# Sequence edits to a nanobody modelled against an M48 metallopeptidase

The target was an M48 family metallopeptidase from Gammaproteobacteria, possibly a single domain of the protein. Its site consisted of helices and loops presenting many aliphatic and aromatic side chains, flanked by basic ones. All structures and binding effects were computed, not measured.

Target: MLKHHIKPSELARLDVGKTLRHIYKFWLTQFIQNRQAFWQEKVGKSANSITPYTMKTRWGSCSTQAKTIRLSVWLAQFPPDCADYVLVHELCHLIEPNHSARFWAQVARVMPDYQLWHQQLKFGEL

Starting nanobody: QVQLVESGGGLVQAGGSLRLSCAASGRTFGISAMGWFRQAPGKEREIVGAIFGFLDFAYYADSVRGRVTISRDYAQNTVYLQMNSLKPEDTAVYYCAARRFRFGKIGVTADNYDYWGQGTQVTVSS

In silico complex, binder last:
């Protein structure tokens, strides 16, 4: 296909995807810088690193052995409270590794309204 | 499970302005993009513009860039398309569309959108 015959929608589609991932990663980097210390103090545990990632299926992850947390750049598509919730959720794994009753009690202790944000993220995985 | 209802279409003189509205109802949690498409007689449906995520990043097709603005009212679950400096070639049925979040794929073509309104006619007289 000659260069001058490339459809604008094809260029726009490619540019939009790359542009959105870049904007979302930047936003999430700023979010982590602004919120990490606050939530770590409320939870009572600190991670060795918290980094944005372009994840395929998850909103976040925690390696309890390495004490490292990854947050999905796609959280930038939702209200910032959703990113707060996922950060709290992953930090709470440093206290309770499994999704036990004790784990959810820790999440609720730190963020009593967490289910409002949890519900929004459930629909984002359909 | 998401209903989209457009309003605001009509007849307008060239050079005039119109504001289209799209009210979303139903299971609106997890909608990651909303946009406007148009279809003129004998032509394929084409994007006018779209708004992505909570940060309201907006994409506009080249044919309308500078003449339209998309905005969102989160409280009312409503997306607006403000159209200025209208031309006879803007005559079309305008459709509101919405996309649920999916990890990975982001696009501005019609096949990226899950829910569609019934359309509202915009006619620009010369």
């Amino acid at each position: 296909m000659l260069k001058h015959h490339i459809k604008p929608s094809e260029l726009a589609r490619l540019d939009v995807g790359k542009t959105l991932r870049h904007i979302y990663k930047f936003w999430l980097t700023q979010f982590i810088q602004n919120r990490q210390a606050f939530w770590q103090e409320k939870v009572g545990k600190s991670a060795n690193s918290i980094t944005p990632y372009t994840m395929k299926t998850r909103w976040g992850s925690c390696s309890t052995q390495a004490k490292t947390i990854r947050l999905s750049v796609w959280l930038a598509q939702f209200p910032p409270d959703c990113a707060d919730y996922v950060l709290v959720h992953e930090l709470c794994h440093l206290i309770e590794p499994n999704h036990s009753a004790r784990f959810w009690a820790q999440v609720a202790r730190v963020m009593p309204d967490y289910q409002l944000w949890h519900q929004q993220l459930k629909f984002g995985e359909l | 499970q998401v209903q989209l209802v457009e309003s605001g279409g009509g007849l307008v003189q060239a050079g005039g302005s119109l504001r289209l509205s799209c009210a979303a109802s139903g299971r609106t949690f997890g909608i990651s993009a909303m946009g406007w498409f148009r279809q003129a007689p004998g032509k394929e449906r084409e994007i006018v513009g779209a708004i992505f995520g909570f940060l309201d990043f907006a994409y506009y097709a080249d044919s309308v860039r500078g003449r339209v603005t998309i905005s969102r009212d989160y409280a009312q679950n409503t997306v607006y398309l403000q159209m200025n400096s209208l031309k006879p070639e803007d005559t079309a049925v305008y459709y509101c569309a919405a996309r649920r979040f999916r990890f990975g794929k982001i696009g501005v073509t019609a096949d990226n959108y899950d829910y569609w309104g019934q359309g509202t006619q915009v006619t620009v007289s010369s």

Residues were numbered sequentially along each chain, without an antibody numbering scheme. In the starting model, the nanobody's CDR2 loop lay against target Val16, Leu20 and Tyr24, CDR3 reached target Lys56–Trp59 and Trp74, and CDR1 met target Phe123. All edits were made in the nanobody, and each variant was compared with the parent sequence, the best design up to that point.

## Phe52→Leu/Arg100→Pro/Phe103→Met/Gly104→Gln

Phe52 rested on target Val16 and Leu20, and Phe103 on target Lys56–Trp59 and Trp74. Arg100 grazed target Phe123, and Gly104 target Arg21 and Trp74. Computed binding went down sharply, and no reliable complex emerged. Losing two rings or stiffening CDR3 with proline could have been responsible.

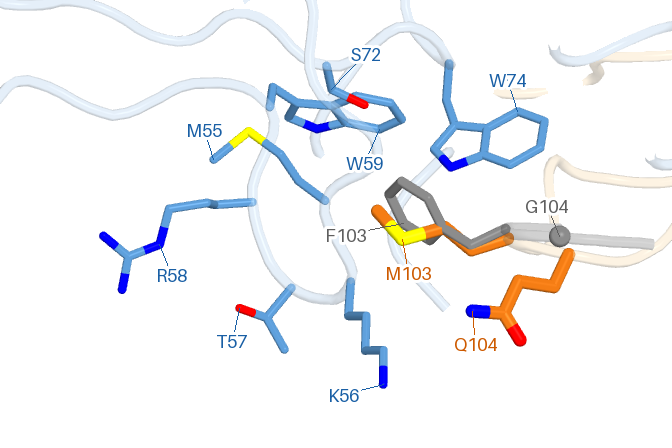
Phe103→Met and Gly104→Gln near target Lys56, Trp59 and Trp74, with old side chains in gray, new ones in orange and target residues in blue. In every panel, a dashed line is a polar contact in that particular model; the text counts only contacts that most of the models share.

## Gly30→Lys

Gly30, in CDR1, lightly touched target Phe78 and Phe123. Lysine was predicted to be very harmful, leaving the nanobody's placement uncertain. A long, charged side chain may have fitted poorly beside these rings.

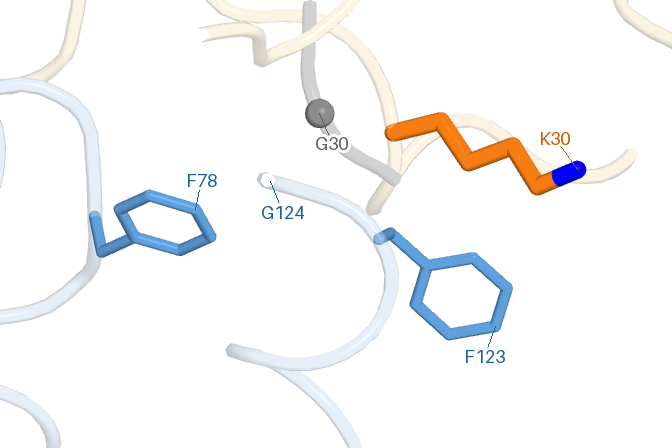
Gly30→Lys with target Phe78, Phe123 and Gly124.

## Phe29→Asn/Gly30→Lys/Phe54→Trp/Phe101→Tyr

Phe29 contacted target Phe123, close to Gly30. Phe54 lay on target Phe78 and Pro79, and Phe101 on target Trp59, Trp74, Gln77 and Phe78. The variant was far inferior by the score and lacked a dependable pose. Since Gly30→Lys had done this alone, the other edits could not be judged.

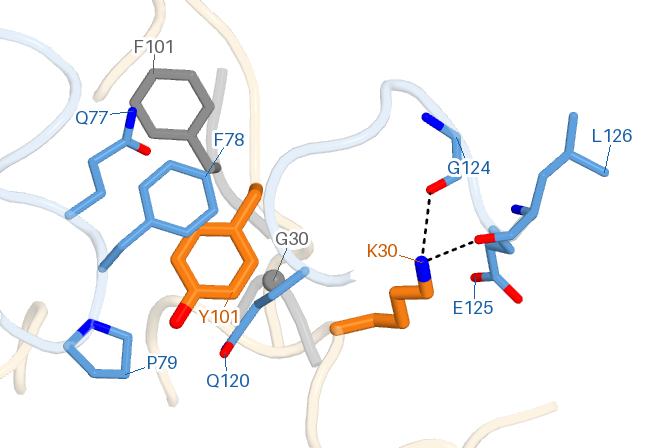
Phe101→Tyr and Gly30→Lys near target Gln77, Phe78 and Gln120.

## Phe103→Asn

This edit isolated Phe103, the CDR3 ring set against target Lys56–Trp59 and Trp74. A large predicted loss followed, with no well-defined complex. A small polar amide probably could not replace the ring's broad packing against the tryptophans.

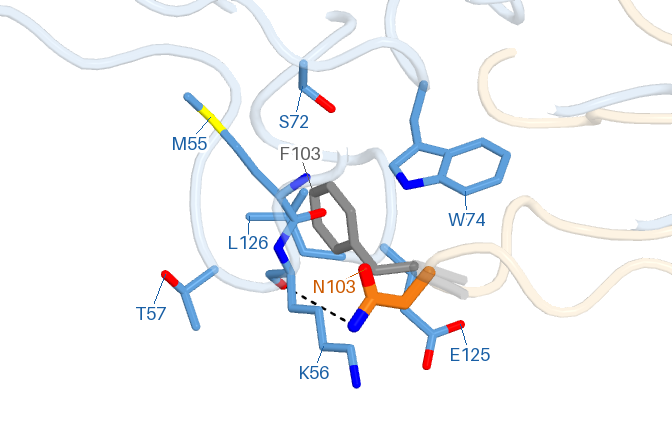
Phe103→Asn with target Lys56, Thr57 and Trp74.

## Phe103→Ile

Here the same ring, beside target Trp59 and Trp74, gave way to a branched hydrophobic side chain. Computed binding fell steeply and the pose was unresolved. Hydrophobicity alone thus seemed insufficient, pointing to a need for phenylalanine's reach or flat shape.

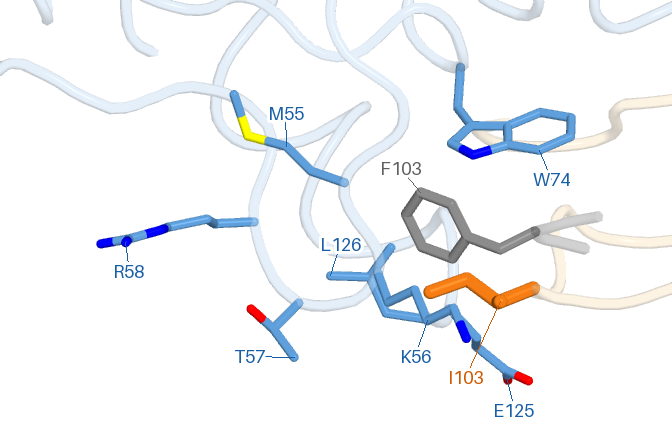
Phe103→Ile with target Lys56, Arg58 and Trp74.

## Phe103→Ala

Alanine trimmed the side chain facing target Lys56–Trp59 and Trp74 to a methyl group. The edit was predicted to be highly harmful, and no trustworthy arrangement was found. Removing the ring presumably left that surface uncovered.

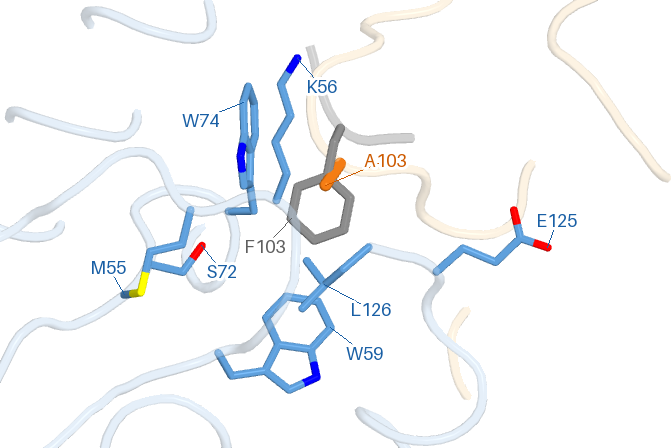
Phe103→Ala with target Lys56, Trp59 and Trp74.

## Phe54→Pro

Phe54, in CDR2, covered target Phe78 and Pro79. The proline variant was inferior by the score. Pro54 contacted target Ala76 and Gln77 instead, which probably did not make up for the lost ring-to-ring packing.

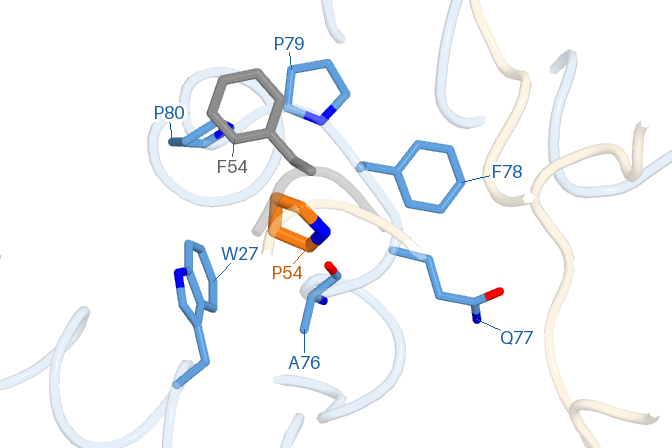
Phe54→Pro with target Ala76, Gln77, Phe78 and Pro79.

## Phe52→Tyr/Gly53→Trp/Tyr59→Lys/Gly104→Thr

Phe52 sat on target Val16 and Leu20, and Tyr59 on target Ala12 and Val16. Gly53 brushed target Tyr24 and Gln77, and Gly104 target Arg21 and Trp74. The predicted loss was large, and the complex could not be modelled with confidence. Filling two glycine positions may have crowded the interface, although no edit was isolated.

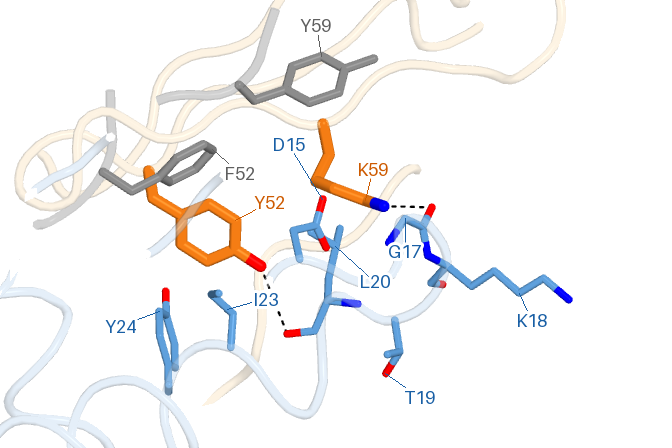
Phe52→Tyr and Tyr59→Lys near target Thr19, Leu20 and Ile23.

## Gly30→Ser

Serine added only a small side chain where Gly30 skimmed target Phe78 and Phe123. Computed binding dropped heavily, with no settled pose. The similar results for serine and lysine suggested that this position had little room or needed a backbone conformation favored by glycine.

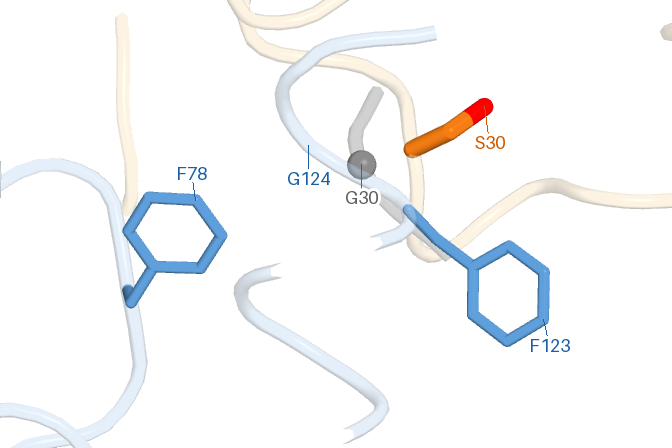
Gly30→Ser with target Phe78, Phe123 and Gly124.

## Ser32→Val/Phe57→Tyr/Tyr59→Lys/Val108→Asp

Ser32 made slight contact with target Gln77, while Phe57 lay along target Thr19, Leu20 and Ile23. Tyr59 touched target Ala12 and Val16, and Val108 target Arg13 and Val16. The combination was predicted to be helpful and became the parent sequence.

In a shifted pose, Val32 packed against target Gln77 and Phe78, Tyr57 retained target Leu20 and Ile23, and Lys59 met target Leu14 and Val16. Asp108 formed a salt bridge with target Arg13 and a hydrogen bond to the target Val16 backbone. Nanobody Ile47 also reached target Ala12 and Leu14. Charge pairing and added nonpolar packing were plausible contributors, but their shares could not be separated.

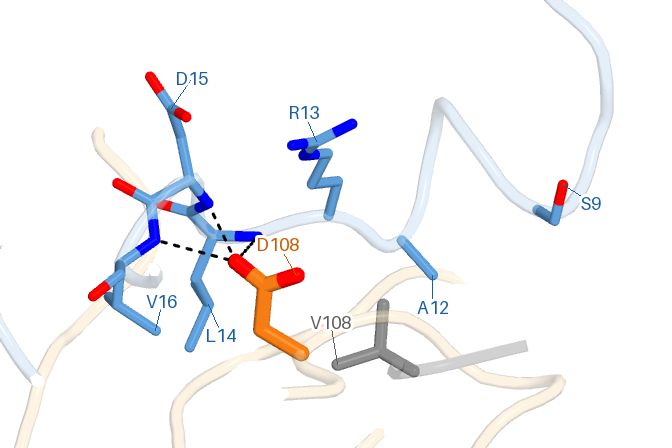
Val108→Asp with target Arg13, Leu14 and Val16.

## Thr109→Ser

Thr109, in CDR3, leaned on target Arg13. Serine was predicted to be harmless but offered no clear gain, so it was not adopted. The contact persisted, suggesting that threonine's methyl group mattered little.

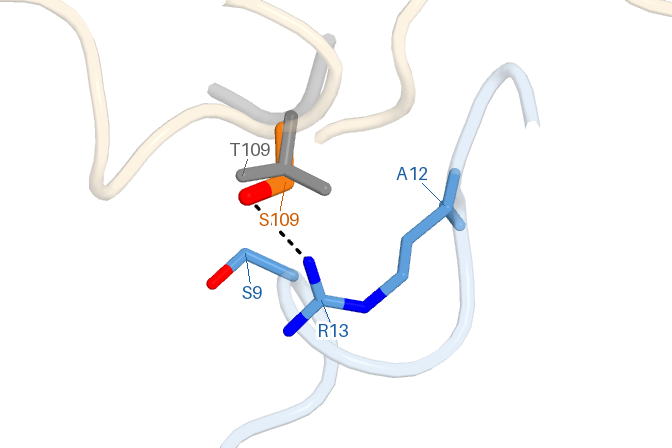
Thr109→Ser with target Ser9, Ala12 and Arg13.

## Phe29→Ser/Phe103→Pro/Asp108→Val/Ala110→Glu

In the parent sequence, Phe29 touched target Gln120, Phe103 spanned target Lys56–Trp59, Trp74 and Gly124, and Asp108 paired with target Arg13. Ala110 had no consistent partner. Computed binding went down.

The pose moved, Ser29 and Pro103 kept only faint contacts, the salt bridge vanished and Glu110 touched nothing steadily. New backbone hydrogen bonds, from Val108 to target Leu14 and nanobody Ile106 to target Val16, may have partly offset these losses.

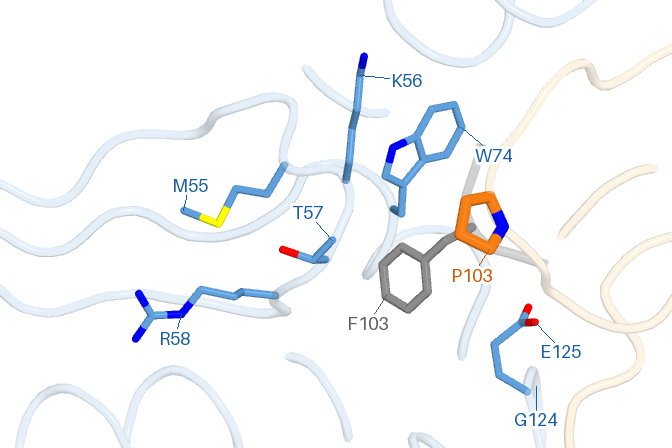
Phe103→Pro with target Lys56, Arg58 and Trp74.

## Phe103→Ile

Isoleucine now replaced Phe103 in the updated parent sequence, where the ring contacted target Lys56–Trp59, Trp74 and Gly124. The result was a large predicted loss. Ile103 only grazed target Met55, Lys56 and Trp74, supporting the inference that a branched side chain could not cover this surface.

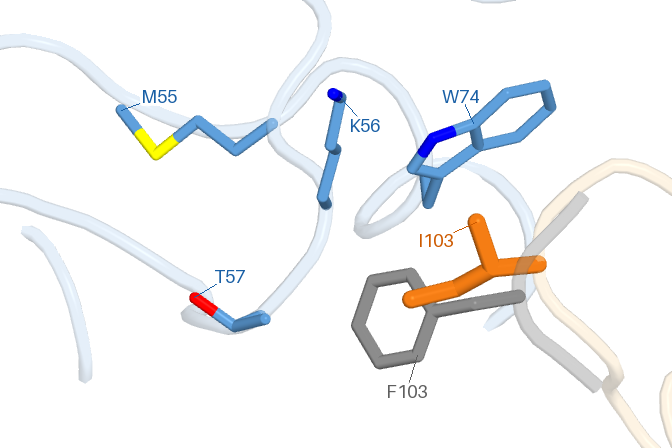
Phe103→Ile near target Met55, Lys56 and Trp74, with the old binder superimposed on the new pose.

## Ala58→Thr

Ala58, in CDR2, had no persistent contact with the target. The threonine variant was superior by the score and became the parent sequence. Thr58 made no steady contact either, and nanobody Ile47 lost target Ala12, so the contacts did not explain the gain.

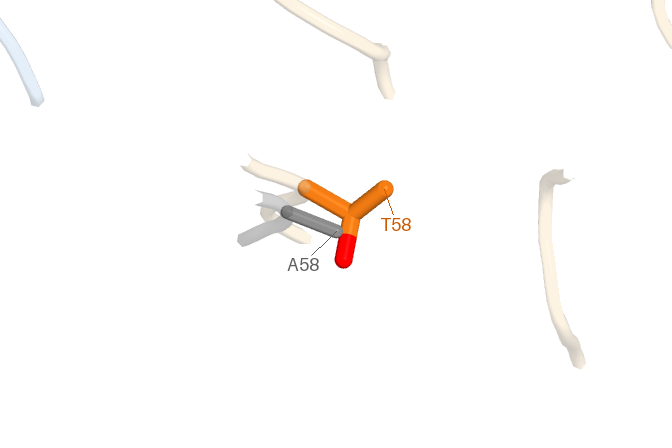
Ala58→Thr, with no target residue close enough to be drawn.

## Lys59→Tyr/Phe103→Pro/Asp108→Val/Thr109→Ser

Lys59 and Asp108 both lay against target Leu14 and Val16, and Phe103 against target Lys56–Trp59, Trp74 and Gly124. Thr109 by now had no stable partner. This variant proved far inferior by the score.

The nanobody shifted, with Tyr59 and Val108 keeping only target Val16, and Pro103 only target Lys56. Given the single edits at position 103, the missing ring was a likely cause, though reduced contact with target Leu14 may have contributed.

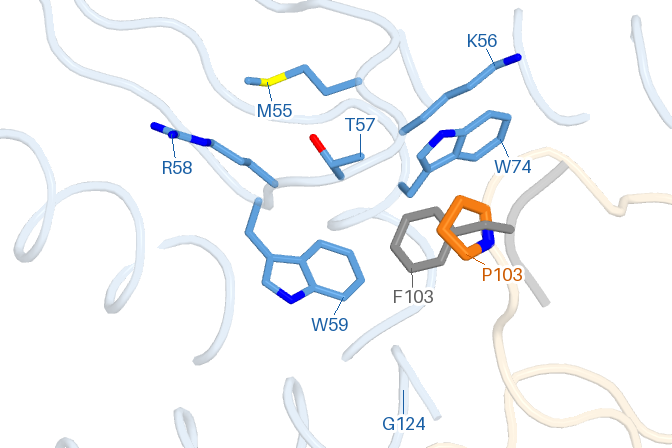
Phe103→Pro with target Lys56, Trp59 and Trp74.

## Tyr113→Asp

Tyr113, late in CDR3, did not steadily touch the target. With aspartate, computed binding went up, and the edit was carried forward.

Asp113 also lacked a partner, but the pose changed. In the nanobody framework, Phe37 gained target Glu10 and Leu11, and Tyr74 gained target Pro79. Meanwhile Phe103 lost target Trp74, and nanobody Ile106 lost target Leu20 and Trp74. The effect was probably indirect, perhaps a repositioning of CDR3 that opened the framework to the target.

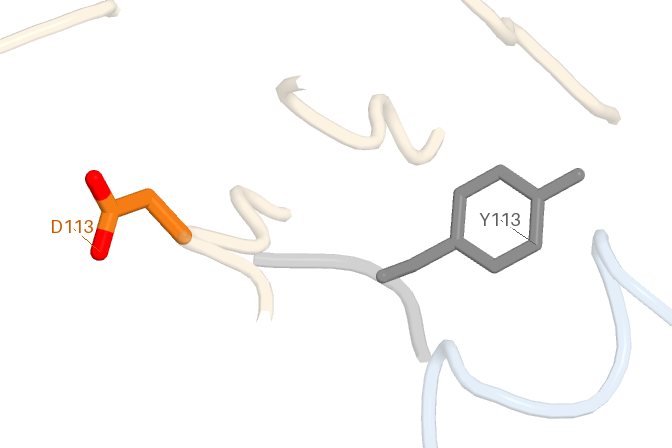
Tyr113→Asp, with the old binder superimposed on the new pose and no target residue close enough to be drawn.

## Phe52→Leu/Arg99→Gly/Phe101→Ala/Asp114→Glu

Phe52 packed against target Val16 and Leu20, Phe101 against target Trp59 and Trp74, and Asp114 against target Pro8. Arg99 lightly contacted target Ser9, Leu11 and Ala12. The edits were predicted to be very harmful, and no credible pose remained. Removing rings from two hydrophobic patches was a plausible, unisolated cause.

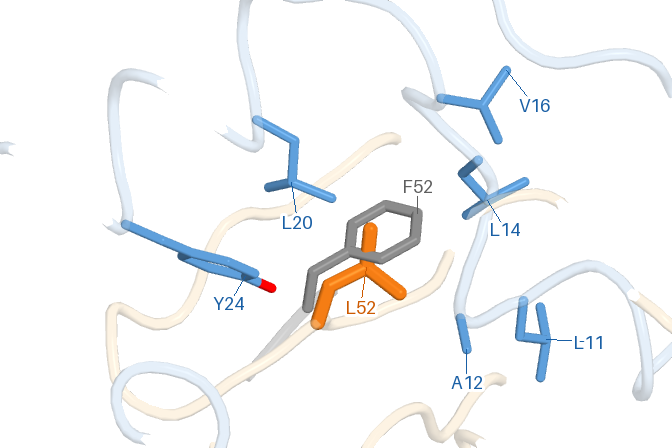
Phe52→Leu with target Val16, Leu20 and Tyr24.

## The resulting design

The best design carried Ser32→Val/Phe57→Tyr/Ala58→Thr/Tyr59→Lys/Val108→Asp/Tyr113→Asp. It was far superior to the starting nanobody by the score, and its interface was predicted with confidence.

Final nanobody: QVQLVESGGGLVQAGGSLRLSCAASGRTFGIVAMGWFRQAPGKEREIVGAIFGFLDYTKYADSVRGRVTISRDYAQNTVYLQMNSLKPEDTAVYYCAARRFRFGKIGDTADNDDYWGQGTQVTVSS

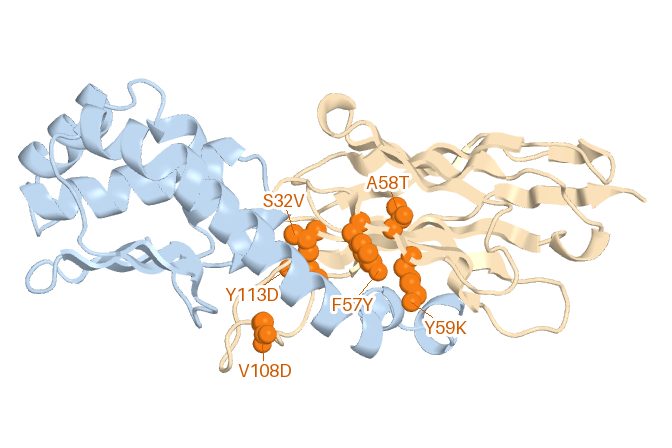
The whole final complex, with the target in pale blue, the nanobody in pale orange and the side chains that differ from the start as orange spheres.

## What the predictions favored at this site

The predictions favored broad aromatic packing. The strongest evidence was for nanobody Phe103 against target Lys56–Trp59, where every replacement tested, none of them aromatic, came with a predicted loss. Nanobody Phe54 was preferred to proline over target Phe78 and Pro79. Phe101 on target Trp59 and Trp74, Phe52 and Tyr57 on target Val16 and Leu20, and Phe29 on target Phe78 and Phe123 also carried the modelled interface, but were never edited alone. The unedited Leu55 covered target Tyr24 and Trp27.

Around this core, the favored nanobody had a small hydrophobic Val32 by target Phe78, Lys59 by target Val16, and an acidic Asp108 near arginine, ultimately paired with target Arg21 rather than Arg13. These arrived together and had only joint support. Thr58 and Asp113 each raised computed binding without steady target contact, showing that positions outside the interface also mattered.

The predictions argued against adding a side chain at nanobody Gly30, placing proline at position 54, or exchanging the ring at position 103 for a smaller polar or aliphatic group.